The binder covers a patch where strands and loops meet on a TY-Chap central domain-containing protein from Cyanophyceae. The strands offer aromatic and aliphatic side chains, the neighbouring loops are rich in acidic residues, and a largely hydrophobic stretch lies at the end of the chain shown, which may be only one domain of the protein.

Target sequence: MNFQTEAQKACYQKVADWLPELCDRISYPVAHNPIFSLQVGSATVLVEIRPLYETESIIYIWAYVATEVEVSDDLMLYLLNQNDVFRFGGFSMPEDGDVRFHVTLLGASCQQNEFQLALTEVLESADRYDDLIVKRWGGRRAADSLFDI

The binder is a nanobody (VHH), with this starting sequence: QVQLQESGGGLVQAGGSLRLSCAASGRTFNTRYMGWFRKAPGKEREFVAAIELRIDVVYYADSVKGRFAFSRDNAKNTVYLQMNSLKPEDTAVYYCVAFVVTRLPSGKIERTPYWGQGTQVTVSS

Here is the predicted structure of the unmutated complex.
């Protein structure tokens, strides 16, 4: 596992200790980046542990809502408008056609119950919006098989 | 267009191992996934394993989980499939694939597969 800072390593271990109680299965990336790929029911969630300066870290929890979505001004405006109503987290589009929902937490101060609440918010928001987005703008729901039809 | 060159296929006895390689060249920008499909006689082409390059997450077919291991060398634009505990049922032509994701002028997103020539893997009893 490749860590940039001791704070990142400590946060990674803390989250690793929580995960067996919170998900069905954990997988790890090929390049040994500090990322967890979680299975919760039929959903996949990614948890990235990022450095923040020398002494802090970020827990970035996200899931795809939909991929290969038709990109339009109407979609982008919709996503921005919905972001105004979330209590925490929001949509992002890191690549054309990818709609994610994510929550960002400070690593050092994060407690297990706070992490669990953020994980739940990601799962529930991704599920709530996947059909709505795909019905209006096409693409594939995250729940659909990525490499099968 | 992206171009793919596979290598590493061959004949091996059951329980043996092989390592497949796939080197990518040409237009590699916008490649979203790289991986492997296989085609056995009398069967449809089936998914084996793939990596989502930007987040470095590997997806495996259930039939190969725990036996096959995916890796990559970014400096060489090459992905590898280490195939262990091979079974006669793994006999197939293995194709490297790159999926390129493109935004069309309409705003639609197109996922286009680019295939290698394939490499034969034969597992004898």
């Amino acid at each position: 596992m490749n860590f940039q800072t001791e704070a990142q390593k400590a946060c990674y271990q803390k989250v690793a200790d929580w995960l067996p109680e919170l998900c069905d299965r954990i997988s790890y990336p090929v390049a040994h980046n500090p990322i967890f790929s979680l299975q919760v029911g039929s959903a996949t969630v990614l948890v990235e542990i990022r450095p923040l300066y020398e002494t802090e870290s970020i827990i970035y929890i996200w899931a795809y809502v939909a991929t290969e979505v038709e990109v339009s001004d109407d979609l982008m405006l919709y996503l921005l408008n919905q972001n105004d109503v979330f209590r925490f987290g929001g949509f992002s589009m890191p690549e054309d056609g990818d709609v994610r929902f994510h929550v960002t937490l400070l690593g050092a101060s994060c407690q297990q119950n706070e992490f669990q609440l953020a994980l739940t918010e990601v799962l529930e928001s991704a599920d709530r919006y996947d059909d709505l987005i795909v019905k209006r703008w096409g693409g594939r729901r995250a729940a659909d098989s990525l490499f099968d039809i | 267009q992206v171009q793919l060159q596979e290598s590493g296929g061959g004949l091996v006895q059951a329980g043996g191992s092989l390592r497949l390689s796939c080197a990518a060249s040409g237009r590699t920008f916008n490649t979203r996934y790289m991986g492997w499909f296989r085609k056995a006689p009398g069967k449809e082409r089936e998914f084996v394993a793939a990596i989502e390059l930007r987040i470095d997450v590997v997806y495996y077919a259930d039939s190969v989980k725990g036996r096959f291991a995916f890796s990559r060398d970014n400096a060489k634009n090459t992905v590898y499939l280490q195939m262990n505990s091979l079974k006669p049922e793994d006999t197939a032509v293995y194709y490297c694939v790159a999926f390129v994701v493109t935004r069309l002028p309409s705003g639609k997103i197109e996922r286009t597969p680019y295939w290698g020539q394939g490499t034969q893997v034969t597992v004898s009893s």

Residues are numbered sequentially along each chain, not by an antibody scheme. All structures and binding changes here come from computer prediction, and none is a laboratory measurement. Each variant is made from, and compared with, the template, meaning the best design up to that point. Swaps are always in the binder.

## Variant 1: I109V

I109V is predicted to have essentially no effect on binding. In CDR3, I109 rests against the target's E68, D96 and G97, and valine reaches the same residues despite being a carbon shorter. The extra carbon of isoleucine apparently adds little, and the starting design remains the template.

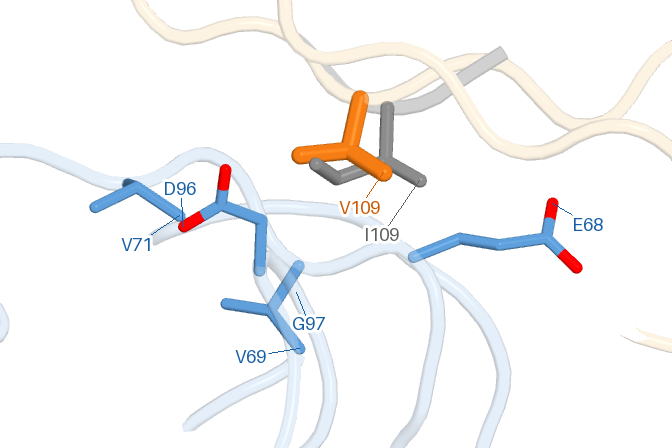
Binder swap I109V near target E68, D96 and G97, with the old side chain in gray, the new one in orange and target residues in blue. Only one of the repeated predictions is pictured each time, with dashes for its possible hydrogen bonds; the text follows the consensus of the predictions, so the two can differ.

## Variant 2: R54D/K108Y

If R54D/K108Y is introduced, the predicted result is a severe loss of binding. In the template, R54 of CDR2 forms a salt bridge with the target's E95, and K108 of CDR3 lies against the target's E70. The variant cannot be placed reliably on the target, so its contacts are unknown. Both swaps remove a positive charge from beside an acidic residue, and aspartate adds a negative one. Poorer charge matching is a likely cause, though the swaps cannot be judged separately. Neither is kept.

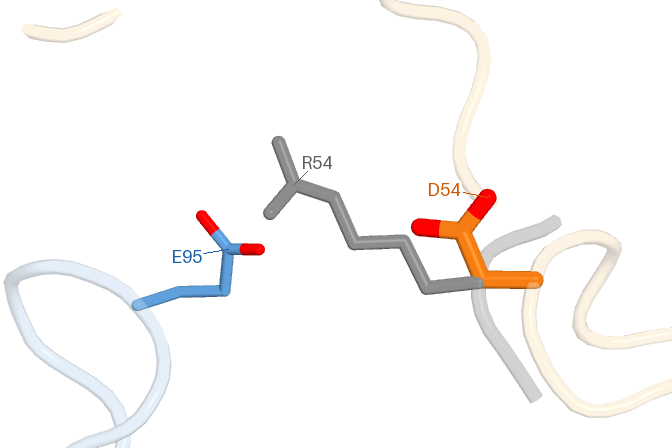
Binder swap R54D beside target E95.

## Variant 3: V101L/I109F/P113Q

Relative to the template, V101L/I109F/P113Q seems to favor complex formation in the model. Of these CDR3 residues, V101 and P113 have no consistent contact with the target, whereas L101 reaches its E68 and Q113 reaches its I149. F109 sets an aromatic ring against the same target residues that isoleucine touches: E68, D96 and G97.

Nearby, the binder's R111 comes to lie against target R140, while its R103 and G107 lose their contacts with target V71. Longer side chains filling more of the interface plausibly outweigh that loss, but this variant cannot assign the credit. All three swaps enter the template.

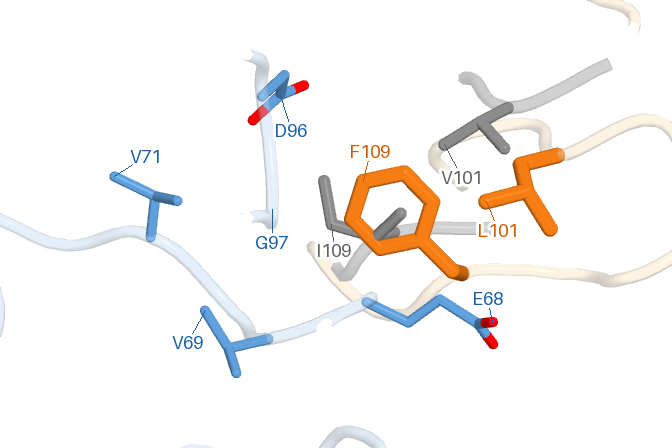
Binder swaps I109F and V101L with target E68, V69, D96 and G97.

## Variant 4: R103K

R103K improves predicted binding. In the template, this CDR3 arginine lies against the target's D96, forms a salt bridge with it and hydrogen-bonds to the backbone of target V69. Lysine keeps both interactions with D96 and gives up the hydrogen bond, which therefore looks dispensable. Its slimmer tip may fit more easily, but the contacts alone do not explain the gain. K103 is carried forward.

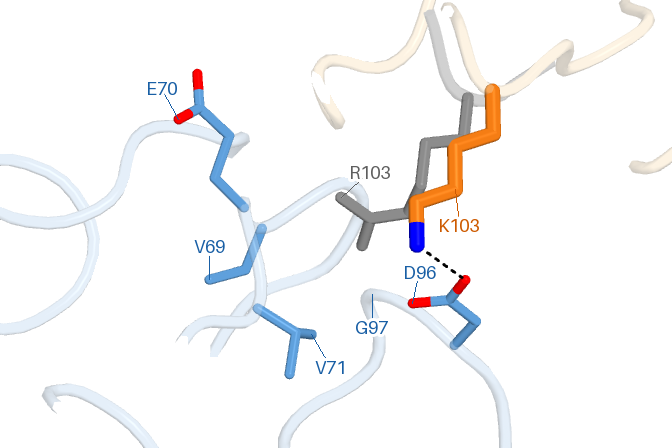
Binder swap R103K among target V69, E70, V71 and D96.

## Variant 5: E52D/F99I

With E52D/F99I, the computed verdict for binding is improvement. In CDR2, E52 presses against the target's Y64 and hydrogen-bonds to it, while the shorter aspartate only grazes it. In CDR3, F99 touches the target's F147 and I149, and isoleucine retains just F147.

Both side chains thus do less directly, but their neighbours adjust. The binder's R54 gains a hydrogen bond to the backbone of target D96, its V97 meets F147, and its Y59 leaves F147 and picks up target T44. Binder Q113 loses I149. Smaller residues may let the surrounding loops settle better, although neither swap is tested alone. The pair joins the template.

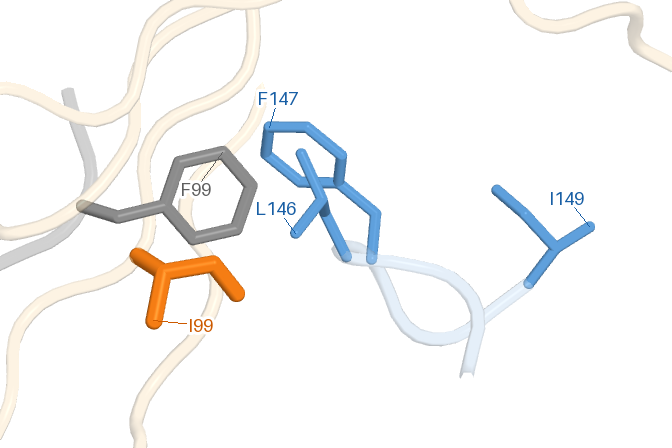
Binder swap F99I next to target L146, F147 and I149.

## Variant 6: Y33R

Compared with the template, Y33R is predicted to strongly disfavor the complex. Y33 in CDR1 packs against the target's L146 and F147, and arginine keeps only L146. Replacing an aromatic ring with a flexible, charged chain probably leaves this hydrophobic pair poorly covered. A new salt bridge between binder D62 and target R25 does not make up for it, and Y33 stays.

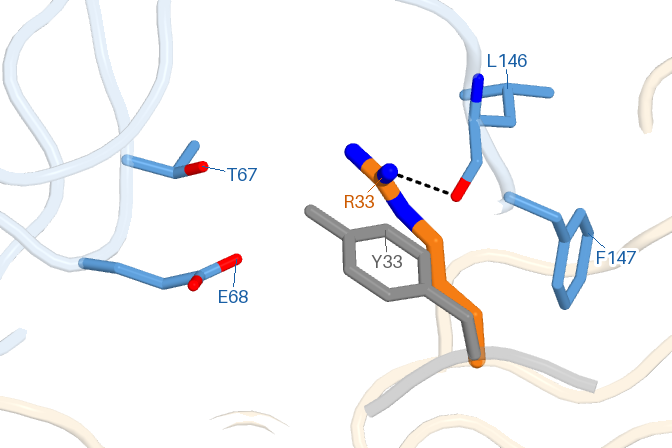
Binder swap Y33R with target E68, L146 and F147.

## Variant 7: R32V/R54L

R32V/R54L sharply weakens predicted binding. In the template, R32 of CDR1 and R54 of CDR2 both form salt bridges with the target's D98. R54 also lies along target E95 and hydrogen-bonds to the backbone of D96. Valine and leucine can supply neither charge nor side-chain hydrogen bonds, and no dependable bound arrangement emerges. The acidic patch appears to need a basic partner, though the share of each arginine is unknown. Both are retained.

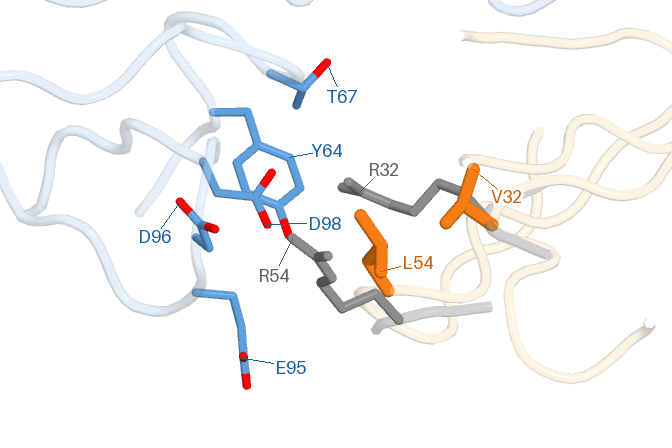
Binder swaps R54L and R32V, laid onto the earlier design's pose, near target Y64, E95, D96 and D98.

## Variant 8: I99F/F109Q/Q113P

If I99F/F109Q/Q113P is introduced, the expected result is impaired binding. F99 regains the target's I149, but Q109 holds only target E68, losing the D96 and G97 contacts of phenylalanine. In the current template, Q113 touches target F147 and D148 and hydrogen-bonds to the D148 backbone, whereas proline makes no lasting contact.

Binder Y59 returns to F147 as V97 leaves it, and binder R111 loses a salt bridge with D148. Looser contact with both the acidic loop and the end of the target chain could account for the decline. None of the three swaps is kept.

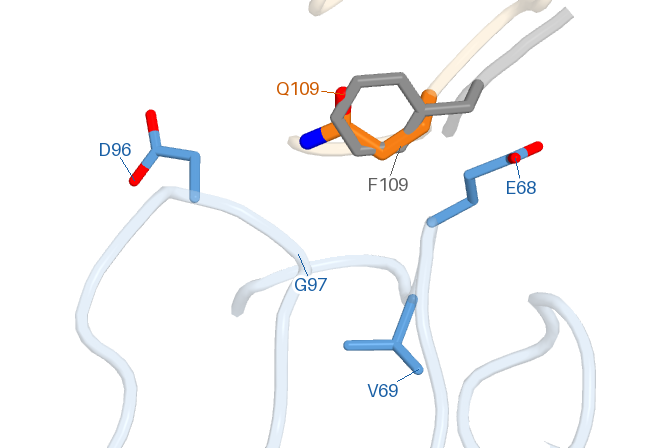
Binder swap F109Q with target E68, D96 and G97.

## Variant 9: V58P

Against the template, V58P seems to leave modelled complex formation unaffected. This CDR2 valine has no regular partner in the template, and proline adds a contact with the target's P29. The loop evidently tolerates the more rigid residue, but a touch at the rim of the site brings no clear benefit. The template keeps V58.

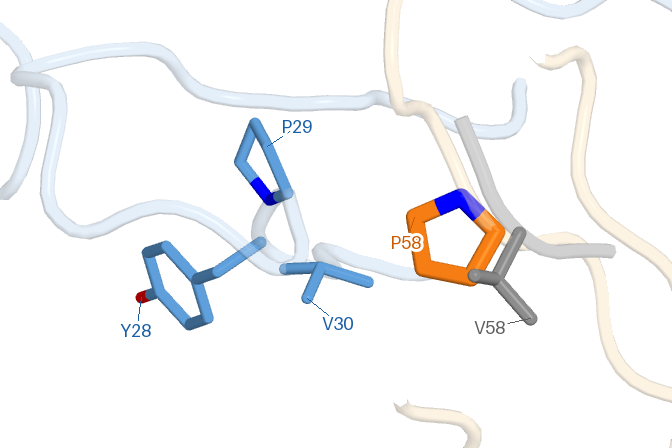
Binder swap V58P beside target Y28, P29 and V30.

## Variant 10: Y33F/Y59Q/F109R

Y33F/Y59Q/F109R greatly weakens predicted binding. F33 keeps the target's L146 but loses F147, even though it is still aromatic. In CDR2, Q59 keeps L146 but loses target T44. R109 stays against target E68 and D96 and adds a hydrogen bond to the D96 backbone, but no longer covers G97.

Other binder residues suffer too: R54 loses its own bond to the D96 backbone, K103 no longer packs against D96, and R111 loses its salt bridge with target D148. R109 may compete with basic residues already serving that loop. The missing F147 contact also echoes Y33R, hinting that tyrosine itself matters, but no single swap can be blamed. The template is unchanged.

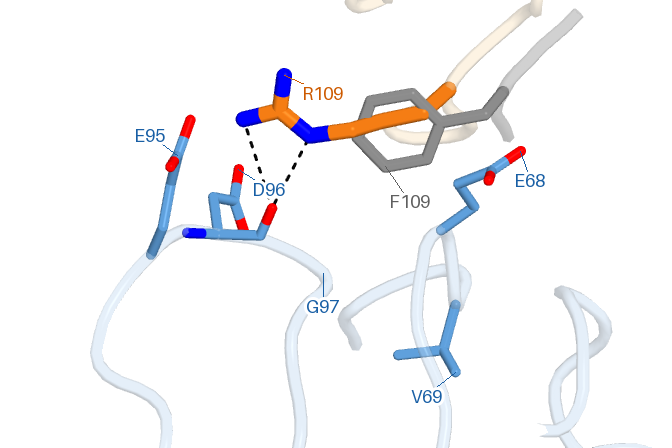
Binder swap F109R among target E68, E95, D96 and G97.

## Variant 11: Q113P

For Q113P alone, the computed verdict is impairment. Proline touches the target's I149 but gives up glutamine's contacts with F147 and D148, including the hydrogen bond to the D148 backbone, which it has no donor to make. Binder R111 gains packing against target E68 and again loses its salt bridge with D148.

Glutamine therefore seems to help secure this end of the target. The result supports a role for Q113 in the gain of variant 3, and its removal may be enough to explain variant 8. Q113 stays.

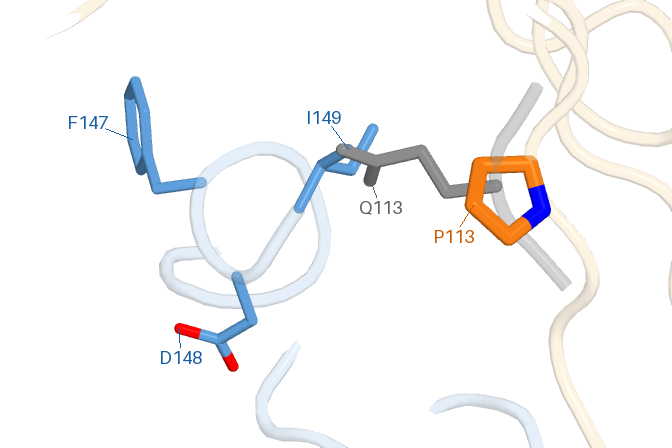
Binder swap Q113P with target F147, D148 and I149.

## Variant 12: R54P/I55N

Relative to the template, R54P/I55N appears to disfavor the modelled complex. P54 still touches the target's E95, but the salt bridge with D98 and the hydrogen bond to the D96 backbone disappear. Next to it in CDR2, I55 packs against the target's W62 and Y64, and asparagine trades this for hydrogen bonds to target Y64 and R100.

Binder D52 also bonds to Y64, D62 pairs with target R25, and Y59 picks up F147. However, binder Y33 and Y59 both lose target L146, and V97 loses F147. The new polar contacts apparently cannot repay the lost charge pairing and hydrophobic cover. Both swaps are dropped.

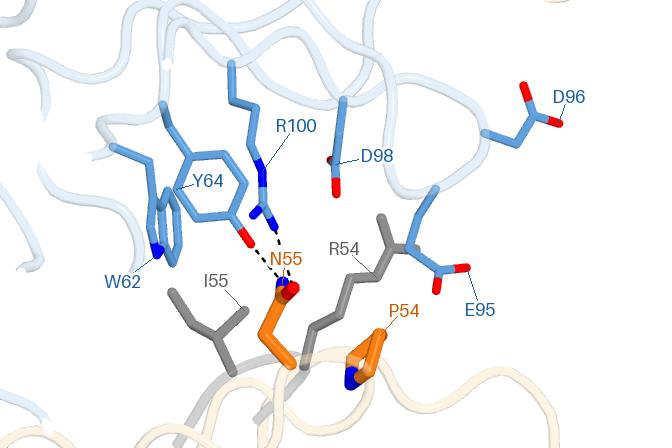
Binder swaps I55N and R54P with target W62, Y64, E95, D98 and R100.

## Variant 13: V58P/Y59L

V58P/Y59L makes no appreciable difference to predicted binding. P58 brushes the target's S27, Y28 and P29, while L59 gives up tyrosine's packing on target T44 and L146 and only skims Q39. Binder D56 gains hydrogen bonds to the backbone of target V30 and A31. Either these offset the loss or the Y59 contacts are worth little. The template stays as it is.

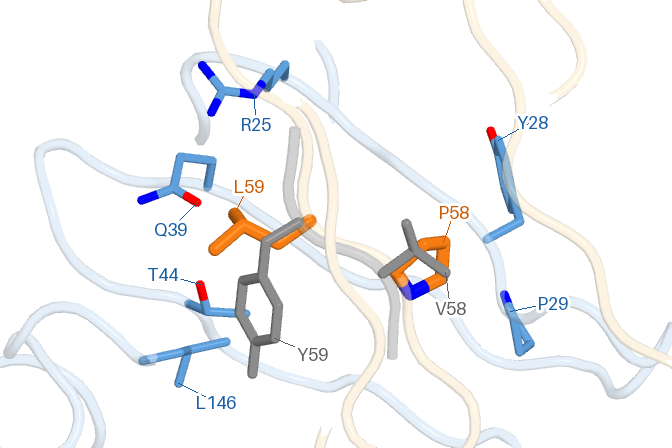
Binder swaps Y59L and V58P near target Y28, P29, Q39, T44 and L146.

## Variant 14: R111K

If R111K is introduced, the prediction is a large loss of binding. In CDR3, R111 forms salt bridges with the target's E68 and D148, hydrogen-bonds to the backbone of L146, and lies against target R140 despite their like charges. Lysine keeps only the D148 bridge, and the appearance of the binder D62 pairing with target R25 does not rescue it.

Arginine's broad, flat guanidinium group can donate hydrogen bonds in several directions and stack on another arginine, which probably explains why charge alone is insufficient. The same exchange that helps at position 103 is costly here, and R111 is retained.

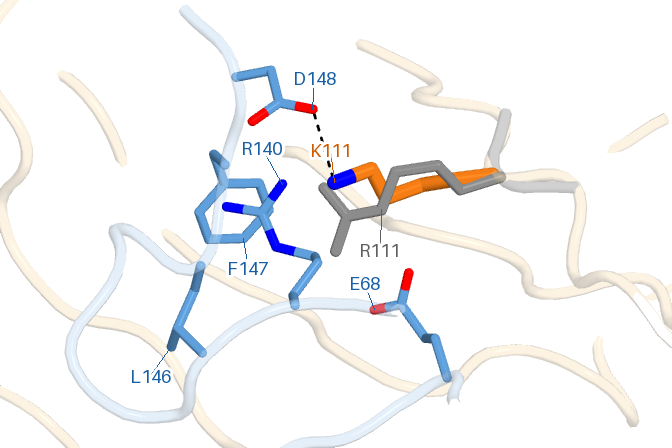
Binder swap R111K among target E68, R140, L146 and D148.

## Variant 15: N30D/V58P

Compared with the template, N30D/V58P is expected to leave complex formation much the same. Neither asparagine nor aspartate at position 30 of CDR1 holds a contact with the target, so the added charge is probably too far away to matter. P58 packs against the target's Y28 and P29, again without evident benefit. Neither swap is adopted.

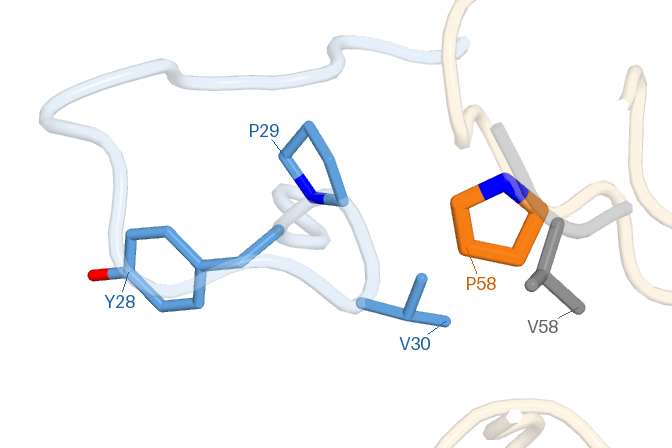
Binder swap V58P next to target Y28, P29 and V30.

## Variant 16: F29D

F29D has no clear effect on predicted binding. This CDR1 position stays off the target with either side chain, which likely explains the tolerance of so drastic a change. The salt bridge between binder D62 and target R25 appears once more, with no gain. F29 remains in the template.

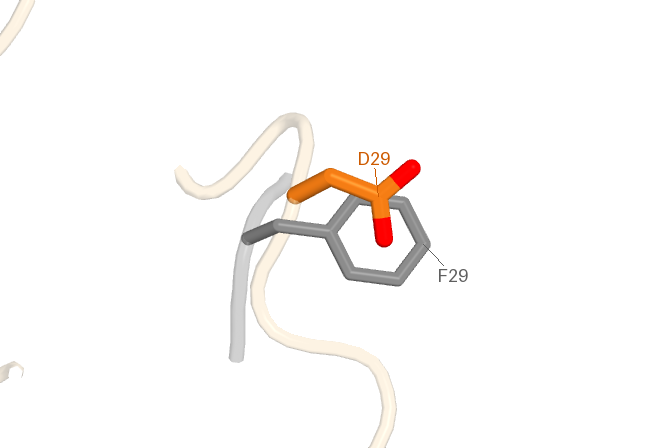
Binder swap F29D, with no target residue close enough to be drawn.

## Variant 17: F29D/V58P/Y59L

With F29D/V58P/Y59L, the computed verdict is little or no change. D29 stays clear of the target, P58 grazes target Y28, and L59 makes only faint contact with Q39 and L146 in place of tyrosine's packing on T44 and L146. Binder D62 again pairs with target R25. The D56 hydrogen bonds of variant 13 are not gained here, which suggests that Y59 is simply replaceable by leucine. These swaps are not carried forward.

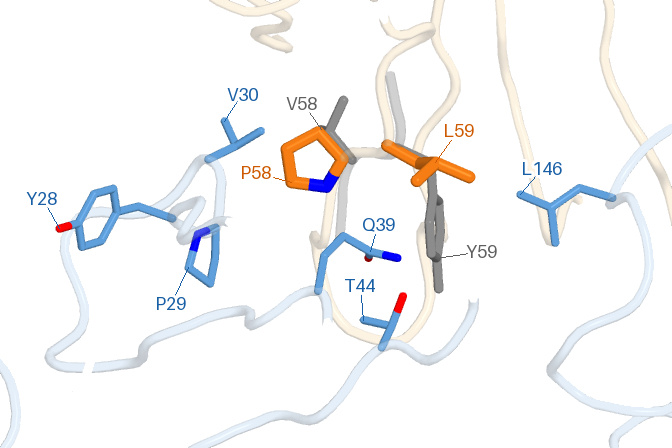
Binder swaps Y59L and V58P with target Y28, Q39, T44 and L146.

## The final design and what the target wants

The best design is variant 5, which carries E52D/F99I/V101L/R103K/I109F/P113Q. It is predicted to bind far better than the starting design, although its modelled interface is only moderately confident.

Final sequence: QVQLQESGGGLVQAGGSLRLSCAASGRTFNTRYMGWFRKAPGKEREFVAAIDLRIDVVYYADSVKGRFAFSRDNAKNTVYLQMNSLKPEDTAVYYCVAIVLTKLPSGKFERTQYWGQGTQVTVSS

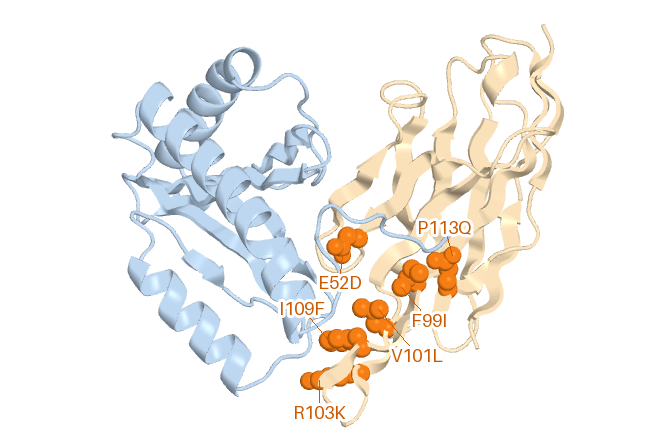
The whole final complex, with the target in pale blue, the binder in pale orange and the side chains that differ from the start as orange spheres.

The predictions favor a binder that encloses the target's L146, F147 and I149 with aromatic and aliphatic side chains while pairing basic residues with the acidic surface alongside. Binder Y33, F37, A50, V97, I99 and W115 supply the hydrophobic cover. Single swaps give the firmest support for tyrosine at 33, arginine at 111 to link target E68, L146 and D148, glutamine at 113 to bond to the D148 backbone, and lysine at 103 facing D96.

Combined swaps suggest keeping binder R32 and R54 opposite target D98, a hydrophobic residue at 55 against W62 and Y64, leucine at 101 against E68, and the smaller D52 and I99. Position 109 appears to suit a nonpolar side chain covering target G97, with phenylalanine in the best design.

The predictions argue against stripping positive charge from beside the acidic patch, putting arginine at 33 or proline at 113, and treating lysine and arginine as interchangeable. The swaps tried at binder positions 29, 30 and 58, and leucine at 59, are tolerated but offer no predicted gain, and neither does pairing with the target's R25.